# Fitting a Nanobody to a Phage Protein from Archaeoglobales

The target is a phage protein from Archaeoglobales, and the binder is a nanobody; residues are numbered sequentially along each chain shown.

Target sequence: MSFEKILENKGTLVNLIQISKVDNQGYLEVQETVVQAKMIILPLKSEERQFWQEIGISKAEMKAYTDVDLKTGWQVEVDGKRYTIRAYENYGTYKKAILEAME

Starting nanobody sequence: QVQLVESGGGLVQAGGSLRLSCAASESISSINFMGWFRQAPGPEREFVATISGNGGDTYYRNSVKGRFTISRDNAKNTVYLQMNNMKPEDTAVYYCAAIKFLDFSTGSPKYYWGQGTQVTVSS

The two are predicted to dock like this:
Amino acid sequence: MSFEKILENKGTLVNLIQISKVDNQGYLEVQETVVQAKMIILPLKSEERQFWQEIGISKAEMKAYTDVDLKTGWQVEVDGKRYTIRAYENYGTYKKAILEAME
Amino acid sequence: QVQLVESGGGLVQAGGSLRLSCAASESISSINFMGWFRQAPGPEREFVATISGNGGDTYYRNSVKGRFTISRDNAKNTVYLQMNNMKPEDTAVYYCAAIKFLDFSTGSPKYYWGQGTQVTVSS
Repeated sequence: MSFEKILENKGTLVNLIQISKVDNQGYLEVQETVVQAKMIILPLKSEERQFWQEIGISKAEMKAYTDVDLKTGWQVEVDGKRYTIRAYENYGTYKKAILEAME
Repeated sequence: QVQLVESGGGLVQAGGSLRLSCAASESISSINFMGWFRQAPGPEREFVATISGNGGDTYYRNSVKGRFTISRDNAKNTVYLQMNNMKPEDTAVYYCAAIKFLDFSTGSPKYYWGQGTQVTVSS
């Protein structure tokens, strides 16, 4: 079964908040673009949480699988909760990301 | 295989400052995380600060926040730790680390370590 079919069957629609900073005449502005994306979002296992905590990402809670482009610092909002993308790896047809809770 | 060379350790009086450097043998933007860990006599090696390879996001141990700053220079493949307002409890061997993921999903990272540099803070 392809990742596309797995994502279609098990994925959740999320808001992907794409964040950039642009220089506007000496003022640094934060610009956000919100797009909908489909992601499979799962809690981190205990040993996975421990690793991320050991390197300072203390609120790492979730991992995500998706086929859309990702960037560290972008955010994912699902079920009213926001997460920051702290790391991701590209496996060709999909990406896997680590999400840290914002609050 | 990542090779790391630390420099900048030494003796400093409490309240003083030191700057550690860690030169890497490959591009630090391709390494998932770079960081500093320290080991005092007895306890396990503990996290001090990390910086992500691509985003430049920084993370600190709570006891060093506001006093220590991690930074990078991608052109020189070098990571720095600026240590200000140093305290005797900061005394340790400081190790530079590069962290590459063999399997991102299982939390099976590969750590590459420098030789360590002694930092001693006197009263």

Every structure here is computed, and the effect of each sequence change is inferred from how a structure prediction model rates the interface, not from a laboratory measurement.

## 1. P109→A

Consider P109→A, which is predicted to improve binding to the target. The starting design is the first parent. Its P109, in CDR3, packs against F51 on a target helix, and A109 keeps that contact. Elsewhere the binder's F33 lets go of target A87, and F47 lets go of E54, so the contacts do not explain the gain. Alanine restricts the backbone less than proline does, which may help the loop settle. A109 is carried forward.

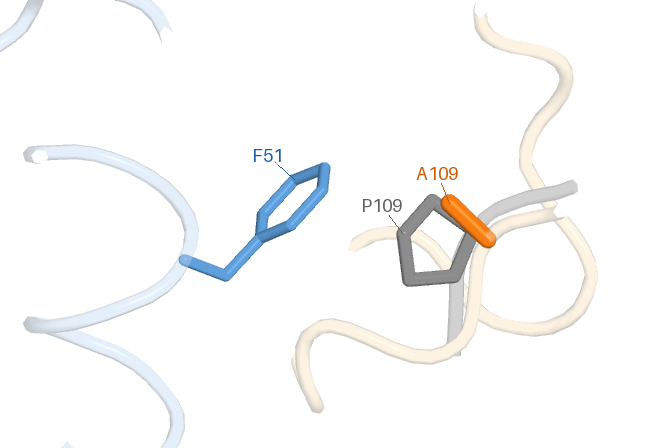
Close-up of P109→A near target F51, with the old side chain in gray, the new one in orange and the target's residues in blue. Throughout, dashed lines are the polar contacts of just the one model drawn; the text goes by what most predictions agree on, which may be fewer bonds.

## 2. S105→E

In the presence of S105→E, binding to the target appears unaffected in the model. In the parent, S105 of CDR3 hydrogen-bonds to target K96 and packs against it. E105 forms a hydrogen bond to Y65 instead, while its backbone bonds to Y91 and K96. One set of polar contacts seems to replace another, which may be why little changes. The parent stays as it was, with S105.

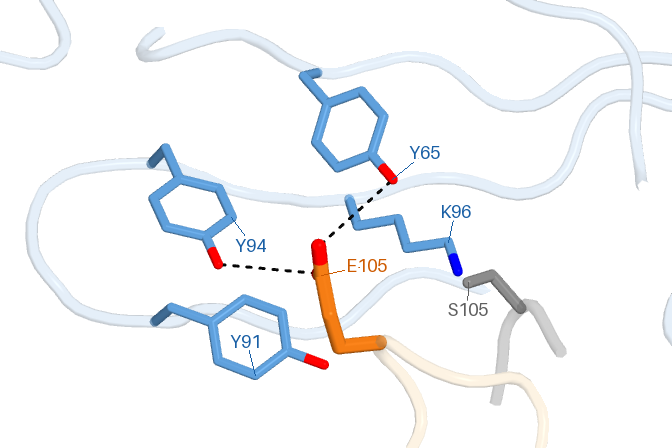
Close-up of S105→E with the old binder laid onto the new pose, showing target residues Y65, Y91, Y94 and K96.

## 3. F101→L

Once F101→L is made, the binder is expected to grip the target about as tightly as the parent does. F101, in CDR3, packs on F51 and W52, two aromatic residues of a target helix. L101 keeps F51 but loses W52, and the binder's F33 also loses its contact with I57. Leucine is smaller than phenylalanine but still hydrophobic, which may be enough here. The parent keeps F101.

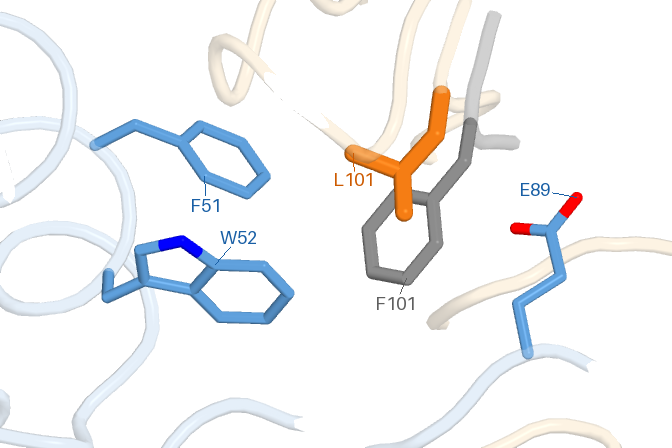
Close-up of F101→L, showing target residues F51, W52 and E89.

## 4. F104→E

For the binder carrying F104→E, the predicted association with the target is strongly disfavored relative to the parent. F104 is the best-connected residue of CDR3, packing on W52, A87, Y88, E89, K96, A97 and I98. With E104 the model finds no placement it trusts. A charged side chain is probably a poor replacement for a ring among so many nonpolar neighbors, and K96 close by does not rescue it. F104 stays in the parent.

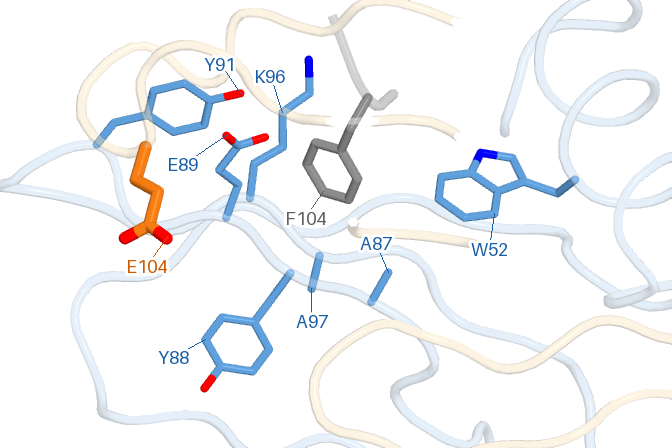
Close-up of F104→E laid onto the earlier design's pose, showing target residues W52, A87, Y88, E89, Y91, K96 and A97.

## 5. F104→Q

Consider F104→Q, which is predicted to worsen binding badly. The parent's F104 makes the same broad contact with the target's strands and with W52 on its helix. Glutamine is close to glutamate in size but has no charge, and again no reliable placement emerges. Since removing the charge does not restore binding in the model, polarity itself appears to be unwelcome at this site. The edit is dropped.

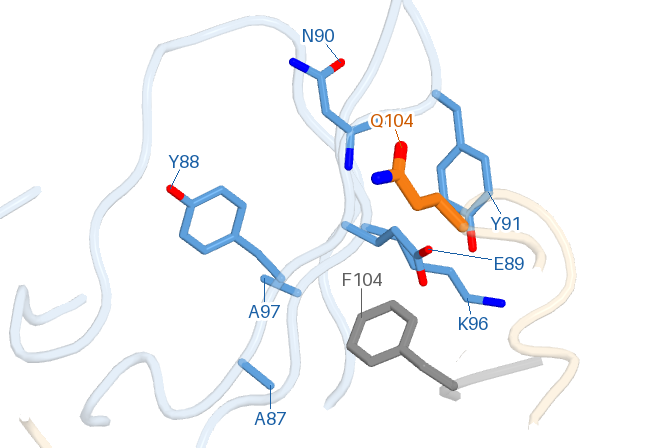
Close-up of F104→Q laid onto the earlier design's pose, showing target residues A87, Y88, E89, N90, Y91, K96 and A97.

## 6. T50→P

In the presence of T50→P, binding to the target appears greatly diminished in the model. T50 sits in CDR2, where its side chain hydrogen-bonds to the backbone of target I55 and also packs on that residue. P50 yields no dependable pose. Proline has no hydroxyl group, so it cannot make the threonine's hydrogen bond, and that loss probably contributes. The parent retains T50.

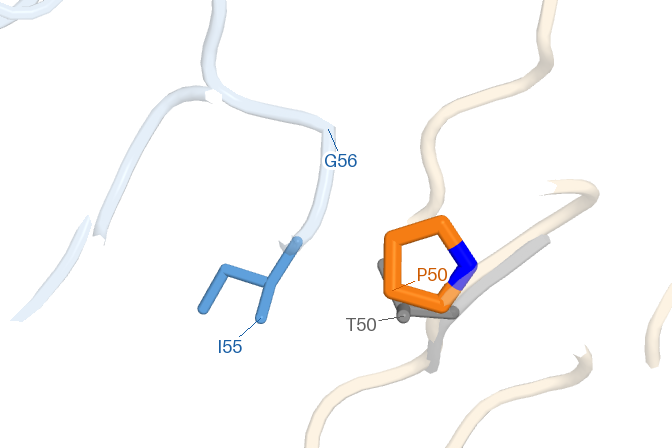
Close-up of T50→P laid onto the earlier design's pose, showing target residues I55 and G56.

## 7. T106→Y

Once T106→Y is made, the binder is expected to grip the target more loosely than the parent does. T106 lies in CDR3 and has only a marginal contact with target E48, so little is given up directly. The model cannot place Y106 with confidence, and the contacts do not explain the decline. Tyrosine is much larger than threonine, and the loop may have trouble accommodating it. T106 remains.

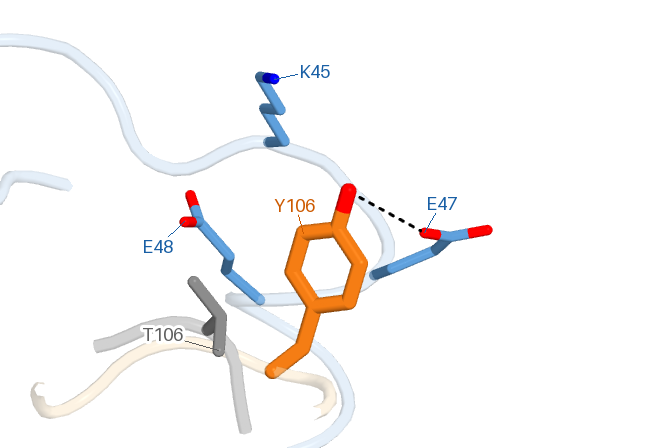
Close-up of T106→Y, showing target residues K45, E47 and E48.

## 8. F104→Y

For the binder carrying F104→Y, the predicted association with the target is heavily disfavored relative to the parent. This edit keeps the aromatic ring of F104 and adds a hydroxyl group. Even so, the parent's contacts, from W52 across to I98, are not replaced by any the model can place securely. The added polar group, or the room it needs, is the likely problem. The parent continues with F104.

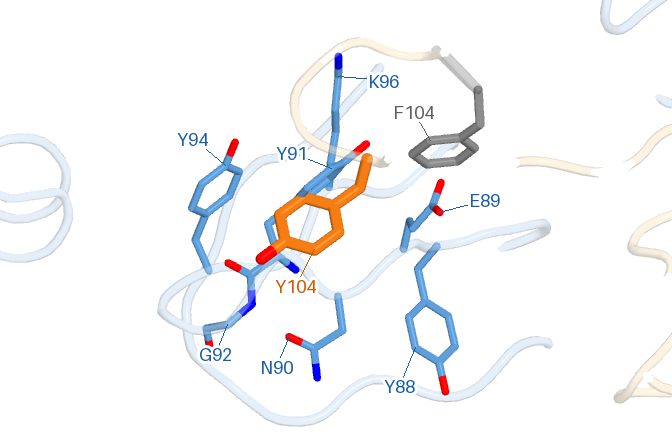
Close-up of F104→Y laid onto the earlier design's pose, showing target residues Y88, E89, N90, Y91, G92, Y94 and K96.

## 9. Y59→F

Consider Y59→F, which is predicted to leave binding alone. Y59, in CDR2, packs on G56 and I57 in a target loop and on R86 in a strand. F59 packs on the same three residues. The edit is the reverse of the last one, removing a hydroxyl group from a ring, and here the hydroxyl has no listed bond to lose. The ring probably does most of the work. Y59 stays in the parent.

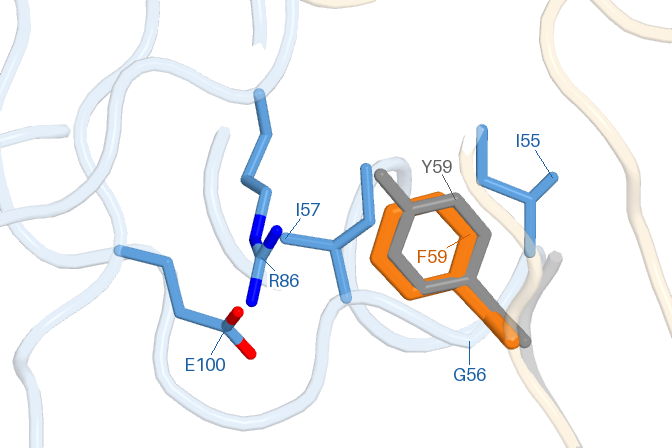
Close-up of Y59→F, showing target residues I55, G56, I57, R86 and E100.

## 10. G107→H

In the presence of G107→H, binding to the target appears unaffected in the model. G107, in CDR3, has only slight contact with F51. H107 reaches much more: it hydrogen-bonds to E48 and W52 and packs on both, as well as on F51 and I98. S105 gains a hydrogen bond to Y91 but loses the one to K96, while I99 and Y111 both release F51. The gains and losses may roughly cancel. G107 is kept.

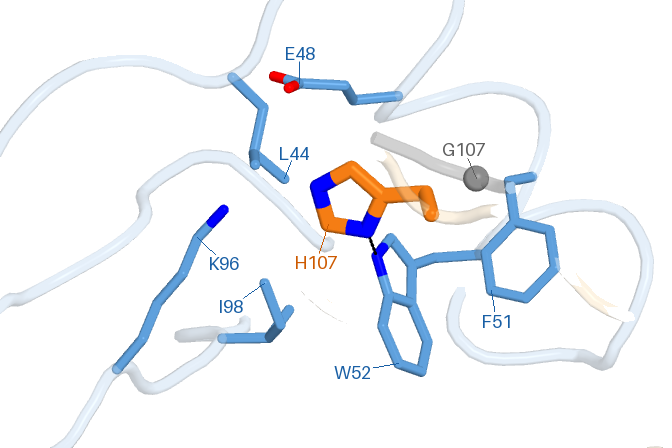
Close-up of G107→H, showing target residues L44, E48, F51, W52, K96 and I98.

## 11. Y111→H

Once Y111→H is made, the binder is expected to grip the target far more loosely than the parent does. Y111, near the end of CDR3, packs its ring on the target's F51. No trustworthy pose is found for H111. Histidine is also aromatic, but it is smaller and more polar, so it is probably a weaker partner for a phenylalanine. The parent holds on to Y111.

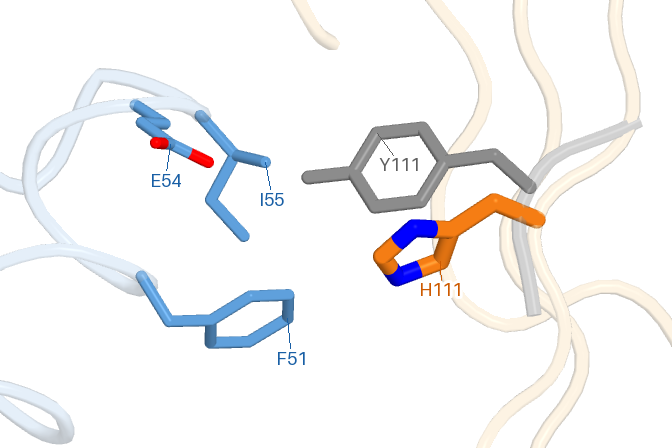
Close-up of Y111→H laid onto the earlier design's pose, showing target residues F51, E54 and I55.

## 12. F104→W

For the binder carrying F104→W, the predicted association with the target is disfavored relative to the parent. The decline is plain, though smaller than with glutamate, glutamine or tyrosine at this position. Tryptophan is largely hydrophobic, like the F104 it replaces, but the model still cannot settle it against W52, A87 and their neighbors. Its greater bulk is a reasonable suspect. The parent is unchanged.

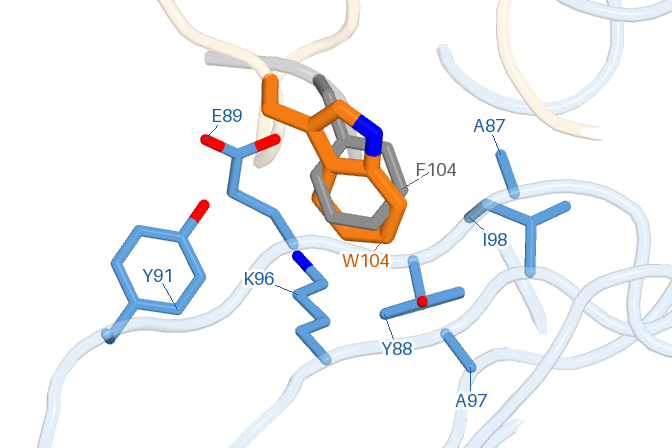
Close-up of F104→W, showing target residues A87, Y88, E89, Y91, K96, A97 and I98.

## 13. I99→E

Consider I99→E, which is predicted to worsen binding severely. I99, in CDR3, packs on F51 and I55, two hydrophobic residues of the target's helix. E99 has no pose the model can vouch for. A negative charge has little to gain from such nonpolar partners and would have to give up contact with water to sit there, which likely accounts for the loss. I99 stays.

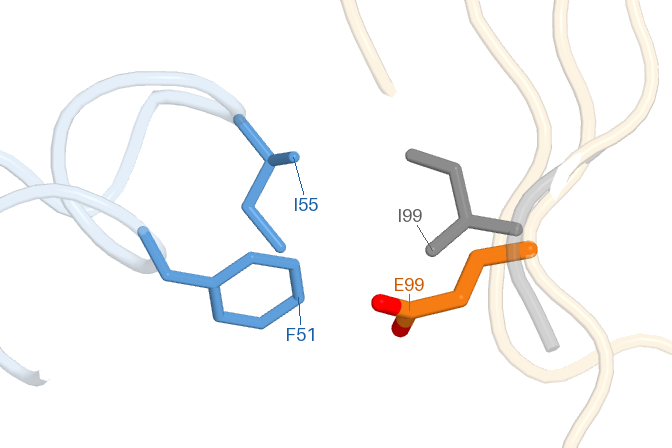
Close-up of I99→E laid onto the earlier design's pose, showing target residues F51 and I55.

## 14. F104→I

In the presence of F104→I, binding to the target appears enhanced in the model. I104 packs on all seven target residues that F104 touched: W52, A87, Y88, E89, K96, A97 and I98. Nearby, F101 adds contacts with A87 and E89, and the backbone of S105 gains a hydrogen bond to K63. Isoleucine is nonpolar and smaller than phenylalanine, so it may fit the site with less crowding. I104 enters the parent.

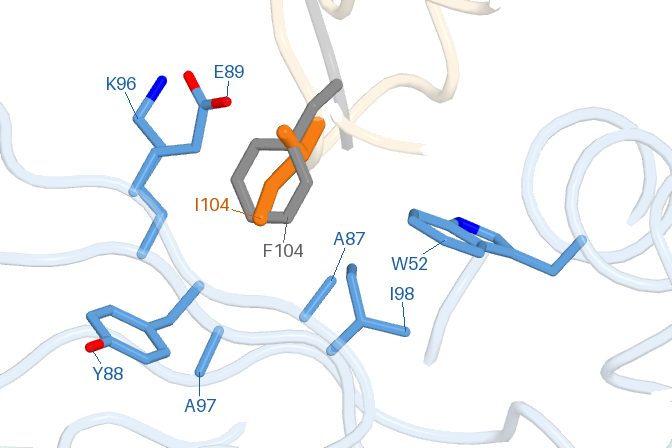
Close-up of F104→I, showing target residues W52, A87, Y88, E89, K96, A97 and I98.

## 15. G107→R

Once G107→R is made, the binder is expected to grip the target much more loosely than the parent does. G107 has only its slight contact with F51 to lose, and R107 cannot be placed reliably, so the contacts say little about the cause. Histidine was tolerated here, so a side chain as such is not excluded. Arginine's greater length and full positive charge may be harder to accommodate. G107 is retained.

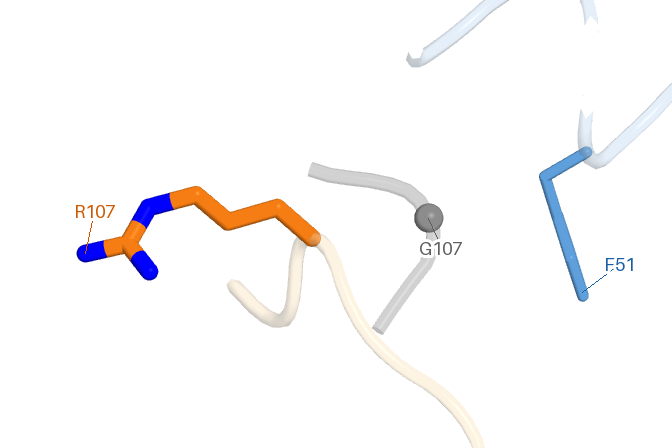
Close-up of G107→R laid onto the earlier design's pose, showing target residue F51.

## 16. S52→A

For the binder carrying S52→A, the predicted association with the target is favored over the parent. Residue 52 lies in CDR2 and has no steady contact with the target, either as serine or as alanine. Around it, F47 regains packing on E54, while I104 loses its contact with E89. Those small shifts do not explain the improvement, and any benefit may come from within the binder itself. A52 joins the parent.

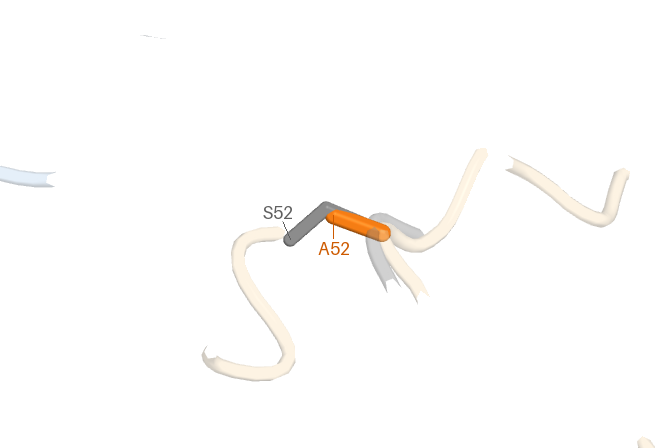
Close-up of S52→A, with no target residue close enough to be drawn.

## 17. Y111→W

Consider Y111→W, which is predicted to worsen binding. W111 keeps the tyrosine's packing on F51 and adds I55, and I104 picks up E89 again. Against this, F47 loses E54, and the backbone of S105 loses its hydrogen bond to K63. More contact at position 111 therefore does not bring a better result. The larger side chain may disturb its surroundings. The parent keeps Y111.

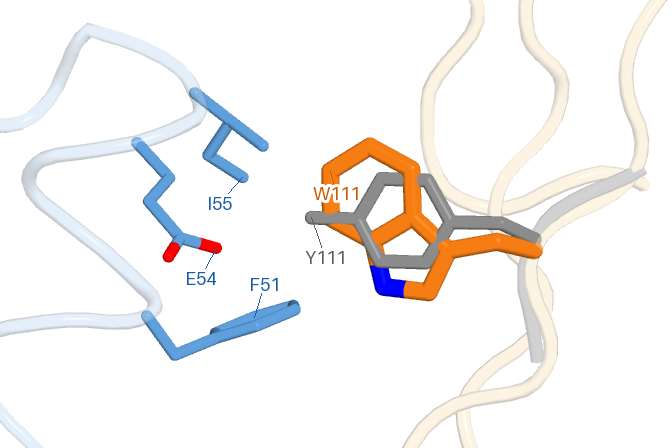
Close-up of Y111→W, showing target residues F51, E54 and I55.

## 18. I104→H

In the presence of I104→H, binding to the target appears sharply diminished in the model. I104 packs on W52, A87, Y88, K96 and I98, whereas H104 packs only on Y91, and the whole pose shifts. D103 loses its salt bridge with K96, and S105 loses both its packing on K96 and its backbone hydrogen bond to K63. Histidine's polarity probably suits this nonpolar site poorly. I104 stays.

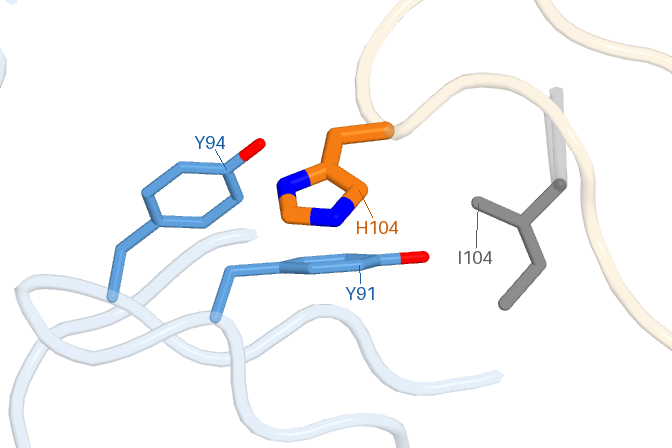
Close-up of I104→H with the old binder laid onto the new pose, showing target residues Y91 and Y94.

## The best design

The best design carries three edits, P109→A, F104→I and S52→A. It is predicted to bind far better than the starting nanobody, though its modelled interface earns only moderate confidence.

Final nanobody sequence: QVQLVESGGGLVQAGGSLRLSCAASESISSINFMGWFRQAPGPEREFVATIAGNGGDTYYRNSVKGRFTISRDNAKNTVYLQMNNMKPEDTAVYYCAAIKFLDISTGSAKYYWGQGTQVTVSS

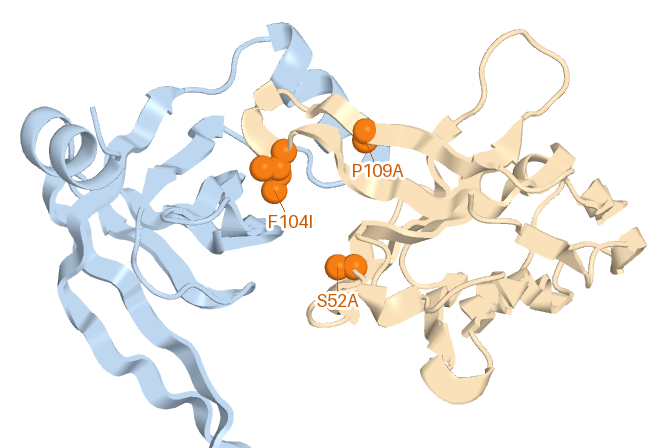
The whole final complex, with the target in pale blue, the binder in pale orange and the side chains that differ from the start as orange spheres.

## What this target wants from a binder

The predictions favor a hydrophobic CDR3 set against the target's helix and strands. Position 104 matters most. It meets W52, A87, Y88, K96 and I98, and isoleucine does best there, ahead of phenylalanine. Tryptophan is worse, and tyrosine, glutamine, glutamate and histidine are much worse, so the site seems to want a nonpolar side chain of moderate size.

Around F51, position 99 should stay hydrophobic, since glutamate fails badly in the model. Position 101 accepts phenylalanine or leucine. Position 111 favors tyrosine over both the smaller histidine and the larger tryptophan. Alanine is preferred to proline at 109, for reasons the contacts leave open.

In CDR2, threonine at 50 is worth keeping for its hydrogen bond to the backbone of I55; proline is the only alternative tried. An aromatic ring serves at 59, with or without its hydroxyl group. Alanine at 52 is favored, although it does not touch the target.

Polar contacts have their place near K96, where D103 forms a salt bridge and position 105 accepts serine or glutamate. At the tip of CDR3, the predictions advise against tyrosine at 106 and arginine at 107, while histidine at 107 brings many new contacts but no expected gain. Counting contacts is therefore not enough: a new side chain must also leave the contacts around it intact.